The target is the C2 domain of RGS-7, a regulator of G-protein signaling from Caenorhabditis elegans. The site spans its beta strands, a short helix and neighboring loops.

Target sequence: KHKDIRGIIFLSMSLCGRRLTLNVQNAAYFCSAARPTSVCSYVSAVLCHRPSSQSSSSSRQYRQRPDECYRTRLVTNCNSPSFDESFYFTFSENCVRDLLIVTVYEMDSNNAEKKRILGCMTFPVSRILKKASQVVGDPF

The starting design is a 93-residue minibinder: MLTREEFLASPEYREILRRYDPRTERAIRRRVRELIREGFDKIEIQFELQDEFPDFVIVFSDDNFDVRGMLLPRPLPGGELRYIAVFPDPEDD

This is the structural model for those sequences.
């Protein structure tokens, strides 16, 4: 039995050299009897760096830089938000293990400082670069 | 504007269902539980999953770190890629 769907989000990416433009377009959240209220949401996009594993096979370290962290404006009480915001990332020469992480947050209506993840999507930078080189036959 | 019924009837959703692999999803979920027990945070888990399951783009929610989302990349003219991400309802799990 397939799982019910909470929502969807639409993203687009274009790459010029090592400069990525990520556009956070729009989303749709599907209410149910259990969740009848409209959502207050924003979308975060962060480039996460993983250092070389040369020194240790168990390295878990990662880094985030402030100029590689973006969020959209908050769209309140809307189950079909249109963000249409663009974020820019410049990939380094040693970015093969980096991840672009896009997260949809719901703000808690009862606690303005509390937020929950509605959905989080992980895009390996190596895959983004591979698609931009127009590698034939790669479906992802 | 886009309703649940309209999306479930769309060719995008049919393609997501066609790509759905329950065996890989179960393997990912098992791996996530192991990494949580070892003390990995959510970002560390994403790095491990990318290494172990490189053909999959991982989508999850906060409530139980449930890896049940799907992505459908859509190449567009000029090298633009469009992605549709589907979030599972954690209350149904």
């Amino acid at each position: 039995k397939h799982k019910d769907i909470r929502g969807i989000i639409f993203l687009s990416m274009s790459l010029c050299g090592r400069r990525l433009t990520l556009n956070v377009q729009n989303a749709a959240y599907f209410c149910s009897a259990a969740r009848p209220t409209s959502v207050c949401s924003y979308v975060s996009a962060v480039l996460c760096h993983r250092p070389s594993s040369q020194s240790s096979s168990s390295s878990r370290q990662y880094r985030q830089r402030p100029d590689e962290c973006y969020r959209t404006r908050l769209v309140t009480n809307c189950n079909s938000p249109s963000f249409d915001e663009s974020f820019y990332f410049t990939f380094s020469e040693n970015c093969v293990r980096d991840l672009l992480i896009v997260t949809v947050y719901e703000m808690d209506s009862n606690n303005a400082e509390k937020k929950r993840i509605l959905g989080c999507m992980t895009f390996p930078v190596s895959r983004i670069l591979k698609k931009a080189s127009q590698v034939v036959g790669d479906p992802f | 504007m886009l309703t649940r019924e309209e999306f479930l009837a769309s060719p995008e959703y049919r393609e997501i269902l066609r790509r759905y692999d329950p065996r890989t999803e179960r393997a990912i979920r098992r791996r996530v539980r192991e990494l949580i027990r070892e003390g990995f945070d959510k970002i560390e888990i994403q790095f491990e999953l990318q290494d172990e399951f490189p053909d999959f783009v991982i989508v999850f929610s906060d409530d139980n770190f449930d890896v049940r989302g799907m992505l459908l990349p859509r190449p567009l003219p000029g090298g633009e890629l469009r992605y549709i991400a589907v979030f599972p309802d954690p209350e149904d799990d």

Every structure and every effect on binding here comes from computational prediction, not from measurement. Binder residues go by position (position 40), while a letter joined to a number (R60) always means a target residue. Each variant is made from, and compared with, the best design so far, called the template.

Q: What happens with F to I at position 40, F to I at position 47 and E to D at position 91? Position 40 rests on R60, helical position 47 lies against C48, R50, Y62 and L99, and position 91 forms a salt bridge with R35.

A: The mutations are predicted to be harmless, but bring no gain, so the template stays. Position 40 lets go of R60, position 47 keeps R50 and L99, and the salt bridge survives. Neither ring appears essential.

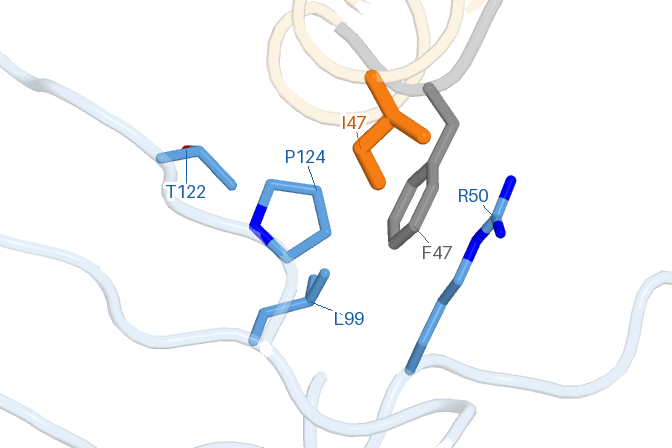
F to I at position 47 near R50, L99, T122 and P124, with the old binder overlaid on the new pose (old side chain gray, new orange, target blue). Here and below, any dashes link polar atoms that lie close in one sampled model; the text goes by what most predictions agree on, which may be fewer bonds.

Q: How about F to V at position 40, Q to E at position 46 and R to S at position 68? These touch R60, I101 and K3 respectively, and the glutamine hydrogen-bonds to T122.

A: Predicted affinity falls. Positions 40 and 68 disengage, and the glutamate pairs with R127 but gives up I101 and the hydrogen bond, possibly a poor trade.

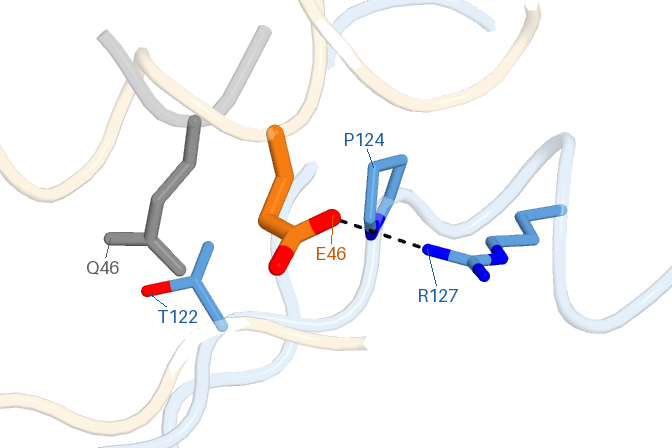
Q to E at position 46, overlaid, with T122, P124 and R127.

Q: What of V to N at position 57, P to E at position 73 and P to L at position 88? All three originals only graze the target, near T122, F140 and D4 respectively.

A: This is a predicted gain, and the variant becomes the template. The glutamate forms a salt bridge with R127 and leans on K131, the leucine meets H2 and I5, and the asparagine stays peripheral. An acid beside the basic helix and a nonpolar side chain on I5 may both contribute.

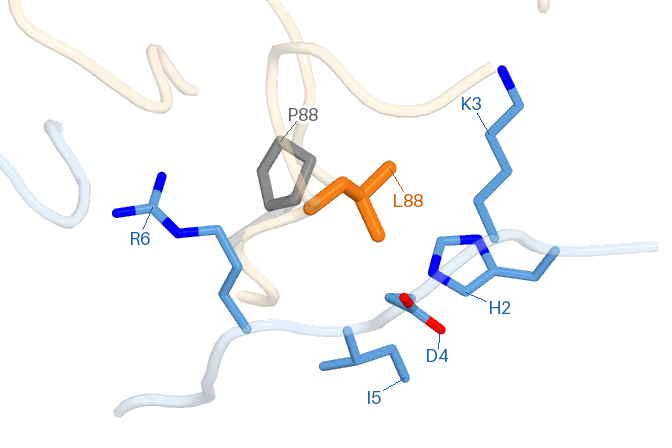
P to L at position 88, with the target's H2 through R6.

Q: What follows from F to D at position 60, P to Y at position 75 and D to H at position 89? Position 60 pairs its backbone with C120, position 75 touches K131 and V135, and position 89 lies against D4 and R6.

A: The predicted loss is large, and the binder shifts. The histidine keeps D4 and R6 and the tyrosine keeps V135, but position 60 leaves C120. Aspartate is a poor strand former and may undo that pairing.

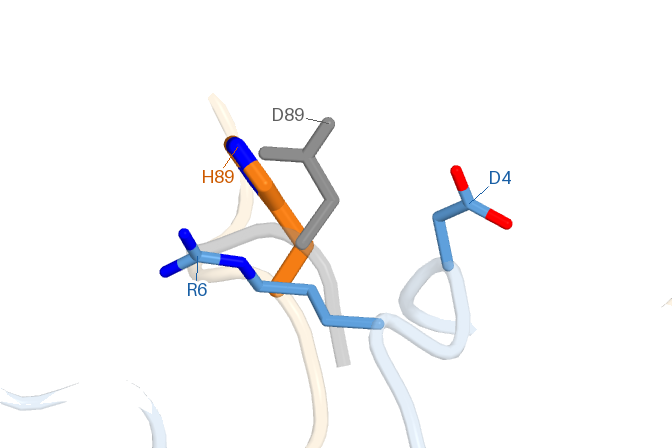
D to H at position 89, beside D4 and R6.

Q: How does the binder take T to M at position 3, I to E at position 43, L to Q at position 81 and Y to W at position 83? Position 3 brushes F30; 43 touches C48 and Y62; 81 touches I128, K131 and A132; and 83 touches M13 and F123.

A: The set is predicted to diminish binding. Positions 3 and 83 keep their partners, but the glutamate turns to R63 and the glutamine loses I128 and A132. Making two hydrophobic contact residues polar is a plausible cause.

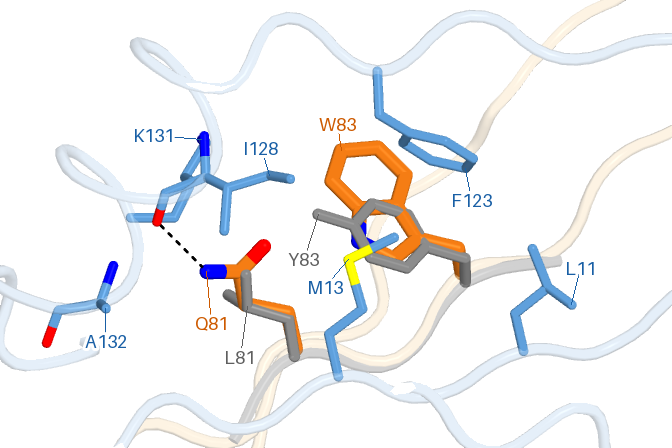
Y to W at position 83 and L to Q at position 81, with L11, M13, F123, I128, K131 and A132.

Q: What about Q to H at position 50, F to Q at position 56, D to G at position 62 and D to E at position 89? Position 50 rests on L99 and P124, 56 has no stable partner, 62 grazes I117, and 89 touches R6 and the like-charged D4.

A: Predicted affinity rises, making this the new template. The glutamate forms salt bridges with R6 and R35, probably thanks to its longer reach, and the flexible glycine makes a backbone hydrogen bond with I117. Position 50 keeps its partners, while 56 only skims the target.

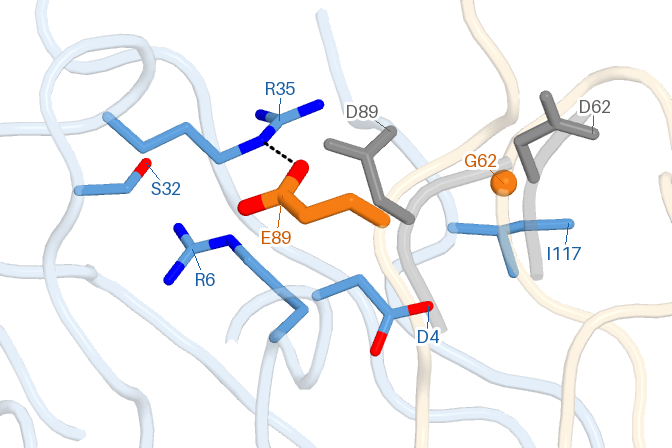
D to E at position 89 and D to G at position 62, with D4, R6, R35 and I117.

Q: What comes of F to W at position 47, E to N at position 48 and R to P at position 82? The phenylalanine sits among C48, H49, R50, Y62 and L99, the glutamate pairs with R50, and the arginine brushes L11 and S12.

A: The variant is predicted to be very harmful. The binder moves, and positions 47 and 48 lose contact. Tryptophan may be too bulky, asparagine lacks the charge for R50, and proline could distort its strand.

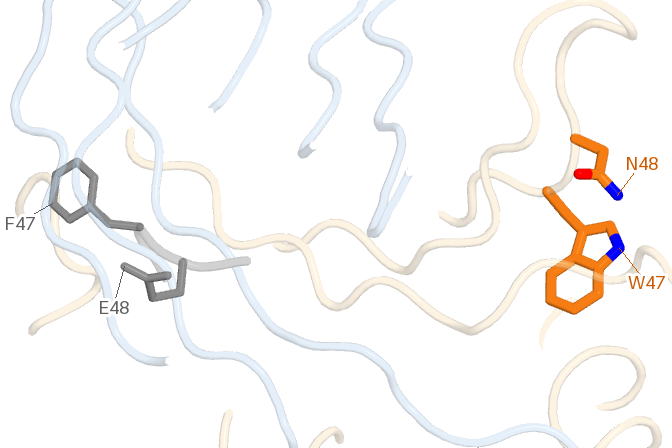
F to W at position 47 and E to N at position 48, with the old binder overlaid.

Q: And Y to V at position 13, G to W at position 39, E to Q at position 44 and P to Y at position 75? Position 13 touches I5, 44 touches Y62 and pairs with R60, and 39 and 75 graze R60 and K131 respectively.

A: Predicted affinity falls sharply. The binder cannot be placed reliably, so there are no new contacts to explain why. Removing the charge that faces R60 is one candidate.

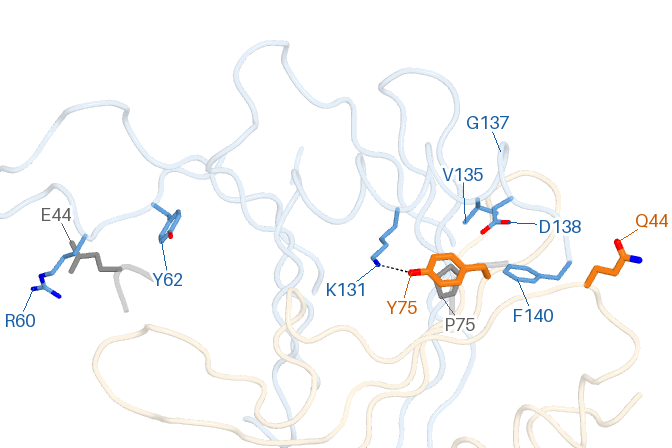
P to Y at position 75 and E to Q at position 44, with R60, Y62, K131 and V135.

Q: Where do L to V at position 8, F to A at position 40, D to E at position 55 and F to Y at position 60 lead? Position 8 grazes I5, 40 touches R60, 55 bonds with R127 and K130, and 60 pairs with C120.

A: Predicted binding is about the same, and the template stands. The valine reaches H2, the alanine loses R60, and positions 55 and 60 keep their bonds. Unlike aspartate, a second aromatic residue seems to preserve the strand pairing at 60.

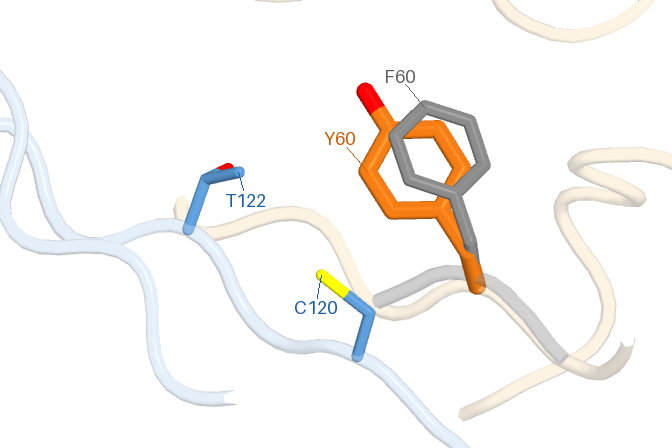
F to Y at position 60, beside C120 and T122.

Q: What do V to W at position 59, E to Q at position 73 and F to Y at position 87 do? The valine rests on M121, the glutamate pairs with R127, and the phenylalanine nestles among G7, I9, V104, L118, G119 and M121.

A: They bring a large predicted loss. The tryptophan hardly meets M121, the glutamine touches K131 without a salt bridge, and the tyrosine loses V104 and L118. A hydroxyl may suit that nonpolar pocket poorly, though any of the three could be responsible.

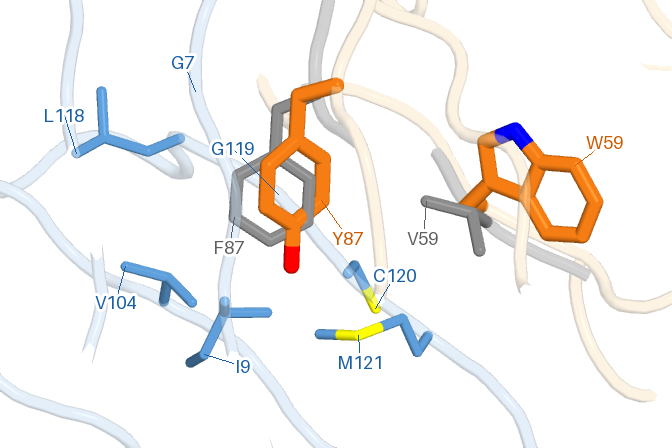
F to Y at position 87 and V to W at position 59, with I9, V104, L118 and M121.

Q: How do E to D at position 48, P to M at position 75 and E to T at position 89 fare? Position 48 pairs with R50, 75 skims K131, and 89 pairs with R6 and R35.

A: They are predicted to diminish binding greatly, leaving no trustworthy placement. Shorter side chains may miss the arginines, but the proline could also matter by shaping the backbone.

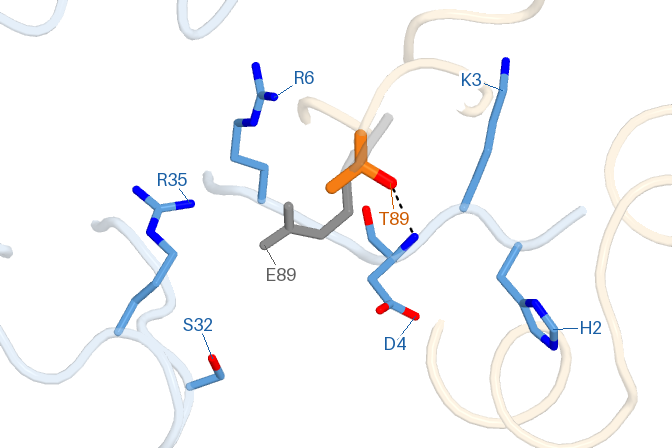
E to T at position 89, with D4, R6, S32 and R35.

Q: What is the effect of L to F at position 72, Y to W at position 83 and F to L at position 87? Position 72 has no regular partner, 83 lies on M13 and F123, and 87 fills the pocket by V104.

A: The combination is predicted to be harmful. Positions 72 and 83 show no change in contacts, while 87 loses V104 and M121. Positions 73 and 81 also loosen from the target's helix, perhaps displaced by the larger tryptophan.

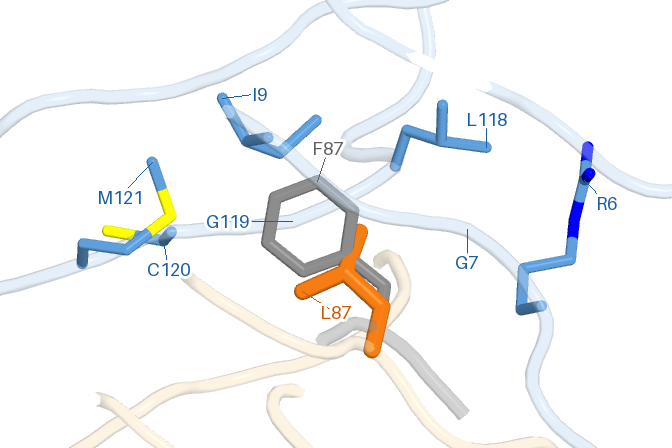
F to L at position 87, with G7, I9, L118, G119 and M121.

Q: What if we make E to A at position 15, D to M at position 55, V to Q at position 59 and Y to L at position 83? Position 15 has no lasting contact, 55 bonds with R127 and K130, 59 touches M121, and 83 touches M13 and F123.

A: A steep predicted loss follows, with the binder's placement too uncertain to read. The lost acid, the lost ring or a polar group beside M121 could each contribute.

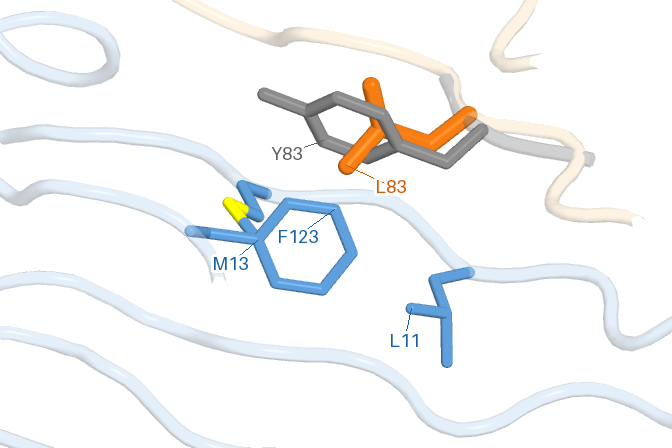
Y to L at position 83, with L11, M13 and F123.

Q: How about S to L at position 61, R to A at position 82, Y to F at position 83 and E to Y at position 89? Positions 61 and 82 brush the target's strands, 83 lies on M13 and F123, and 89 pairs with R6 and R35.

A: Here predicted affinity falls. The leucine reaches R6, the alanine stays marginal, and the phenylalanine adds side-chain contact with L11. The tyrosine gains I5 but forfeits the salt bridges, a likely cost.

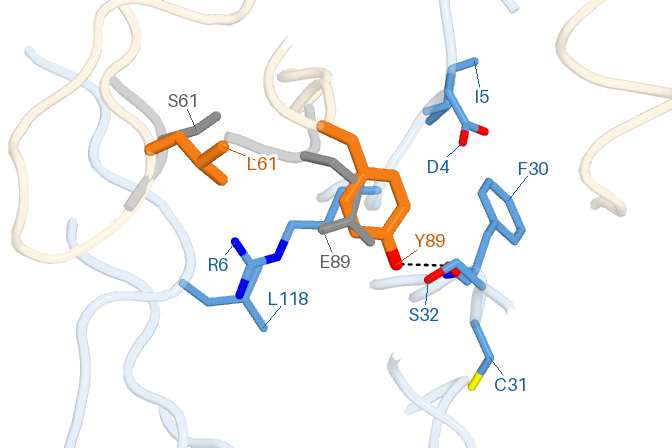
E to Y at position 89 and S to L at position 61, with D4, I5, R6 and L118.

Q: What results from E to M at position 38, F to L at position 87 and L to A at position 88? Position 38 grazes R60, 87 occupies its pocket, and 88 touches I5.

A: These are predicted to be harmless, and the template is kept. The methionine makes no stable contact and the alanine loses I5, while the leucine holds G7, V104, L118 and G119. Leucine thus seems acceptable at 87, which points to position 72 or 83 in its earlier predicted loss.

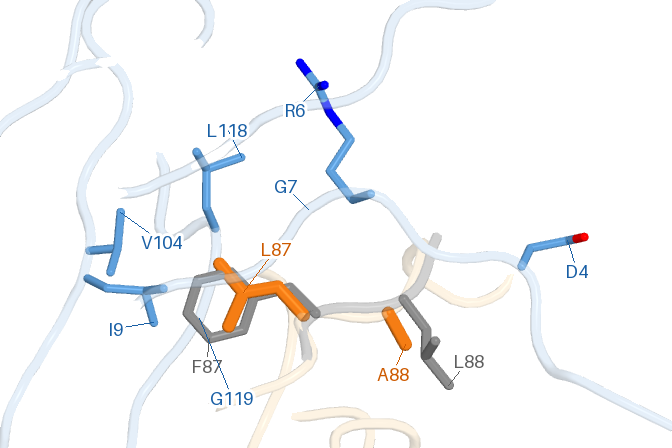
F to L at position 87 and L to A at position 88, with R6, G7, V104 and L118.

Q: And F to H at position 40, I to M at position 58, D to H at position 63 and Y to F at position 83? Position 40 touches R60, 58 pairs its backbone with T122, 63 engages R116 and I117, and 83 lies on M13 and F123.

A: No real change is predicted, so the template remains. Positions 40 and 63 loosen, 58 keeps its pairing, and 83 again adds L11. The hydroxyl at 83 looks dispensable.

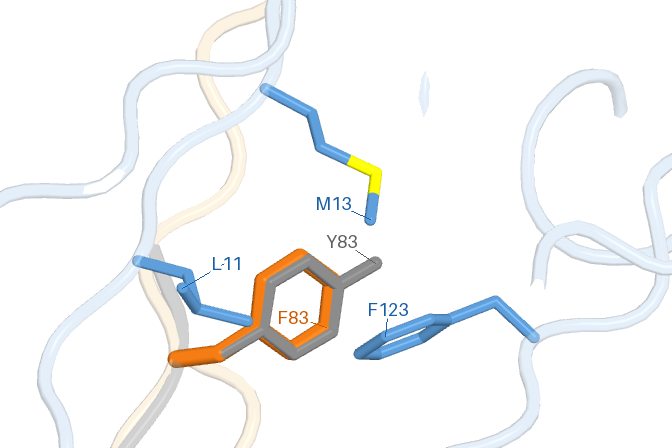
Y to F at position 83, with L11, M13 and F123.

Q: What happens with R to H at position 4, D to Y at position 41 and D to M at position 63? The arginine lies on F30 and hydrogen-bonds to the backbone of I5 and C31, while the aspartates hydrogen-bond to Y62 and I117 respectively.

A: Predicted affinity drops a long way. The binder shifts, and all three positions disengage. Since 63 tolerates histidine, and 41 loses Y62 harmlessly in that same variant, suspicion falls on the missing arginine or the added bulk at 41.

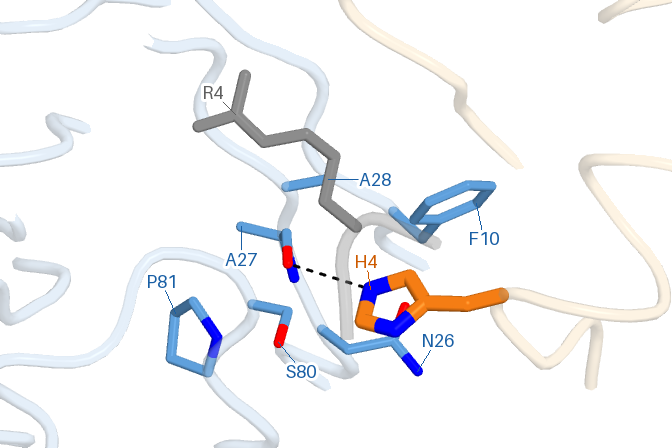
R to H at position 4, overlaid, with the target's F10, N26, A27, A28, S80 and P81.

Q: What of F to L at position 47, F to Y at position 65 and E to N at position 73? Position 47 covers the patch around Y62 and L99, 65 touches C120, and 73 pairs with R127.

A: The result is a predicted loss. The leucine retains R50, Y62 and L99, the tyrosine leaves C120, and the asparagine keeps only K131. As isoleucine is tolerated at 47, the other two mutations seem likelier causes.

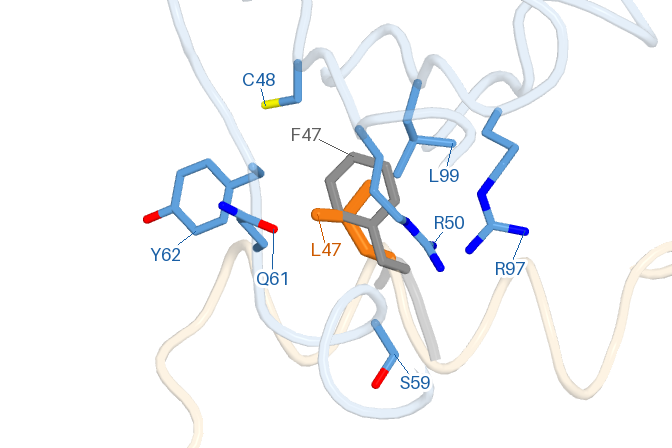
F to L at position 47, with C48, R50, Y62 and L99.

The best design is therefore the sixth variant, a large predicted gain over the start. It carries N at position 57, E at 73 and L at 88 from the third variant, plus H at 50, Q at 56, G at 62 and E at 89.

Its sequence is: MLTREEFLASPEYREILRRYDPRTERAIRRRVRELIREGFDKIEIQFELHDEFPDQNIVFSGDNFDVRGMLLERPLPGGELRYIAVFLEPEDD

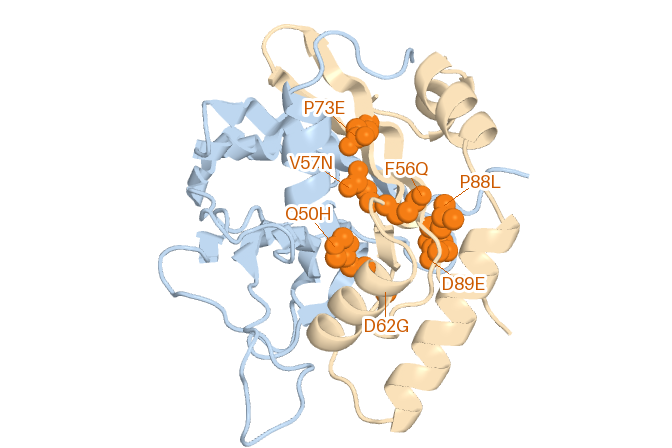
The final complex, with the target pale blue, the binder pale orange and side chains that differ from the start as orange spheres.

What does this target want? Because the mutations come in groups, lessons about single positions are inferences. The predictions favor backbone pairing along two stretches, binder positions 58 to 62 and 81 to 89, supported by nonpolar side chains: I at 43, F or I at 47, V at 59, F or Y at 60 and 83, L at 81, and F or L at 87. Around that core they favor acids facing the target's arginines, especially glutamate at 73 for R127 and at 89 for R6 and R35, and probably at 44 and 48 for R60 and R50. Arginine at 4 and proline at 75 look worth keeping, whereas position 40 is permissive. The predictions disfavor variants that remove those acids, put polar residues at 43, 59 or 81, place aspartate at 60 or tyrosine at 87, or bring tryptophan into 47, 59 or 83.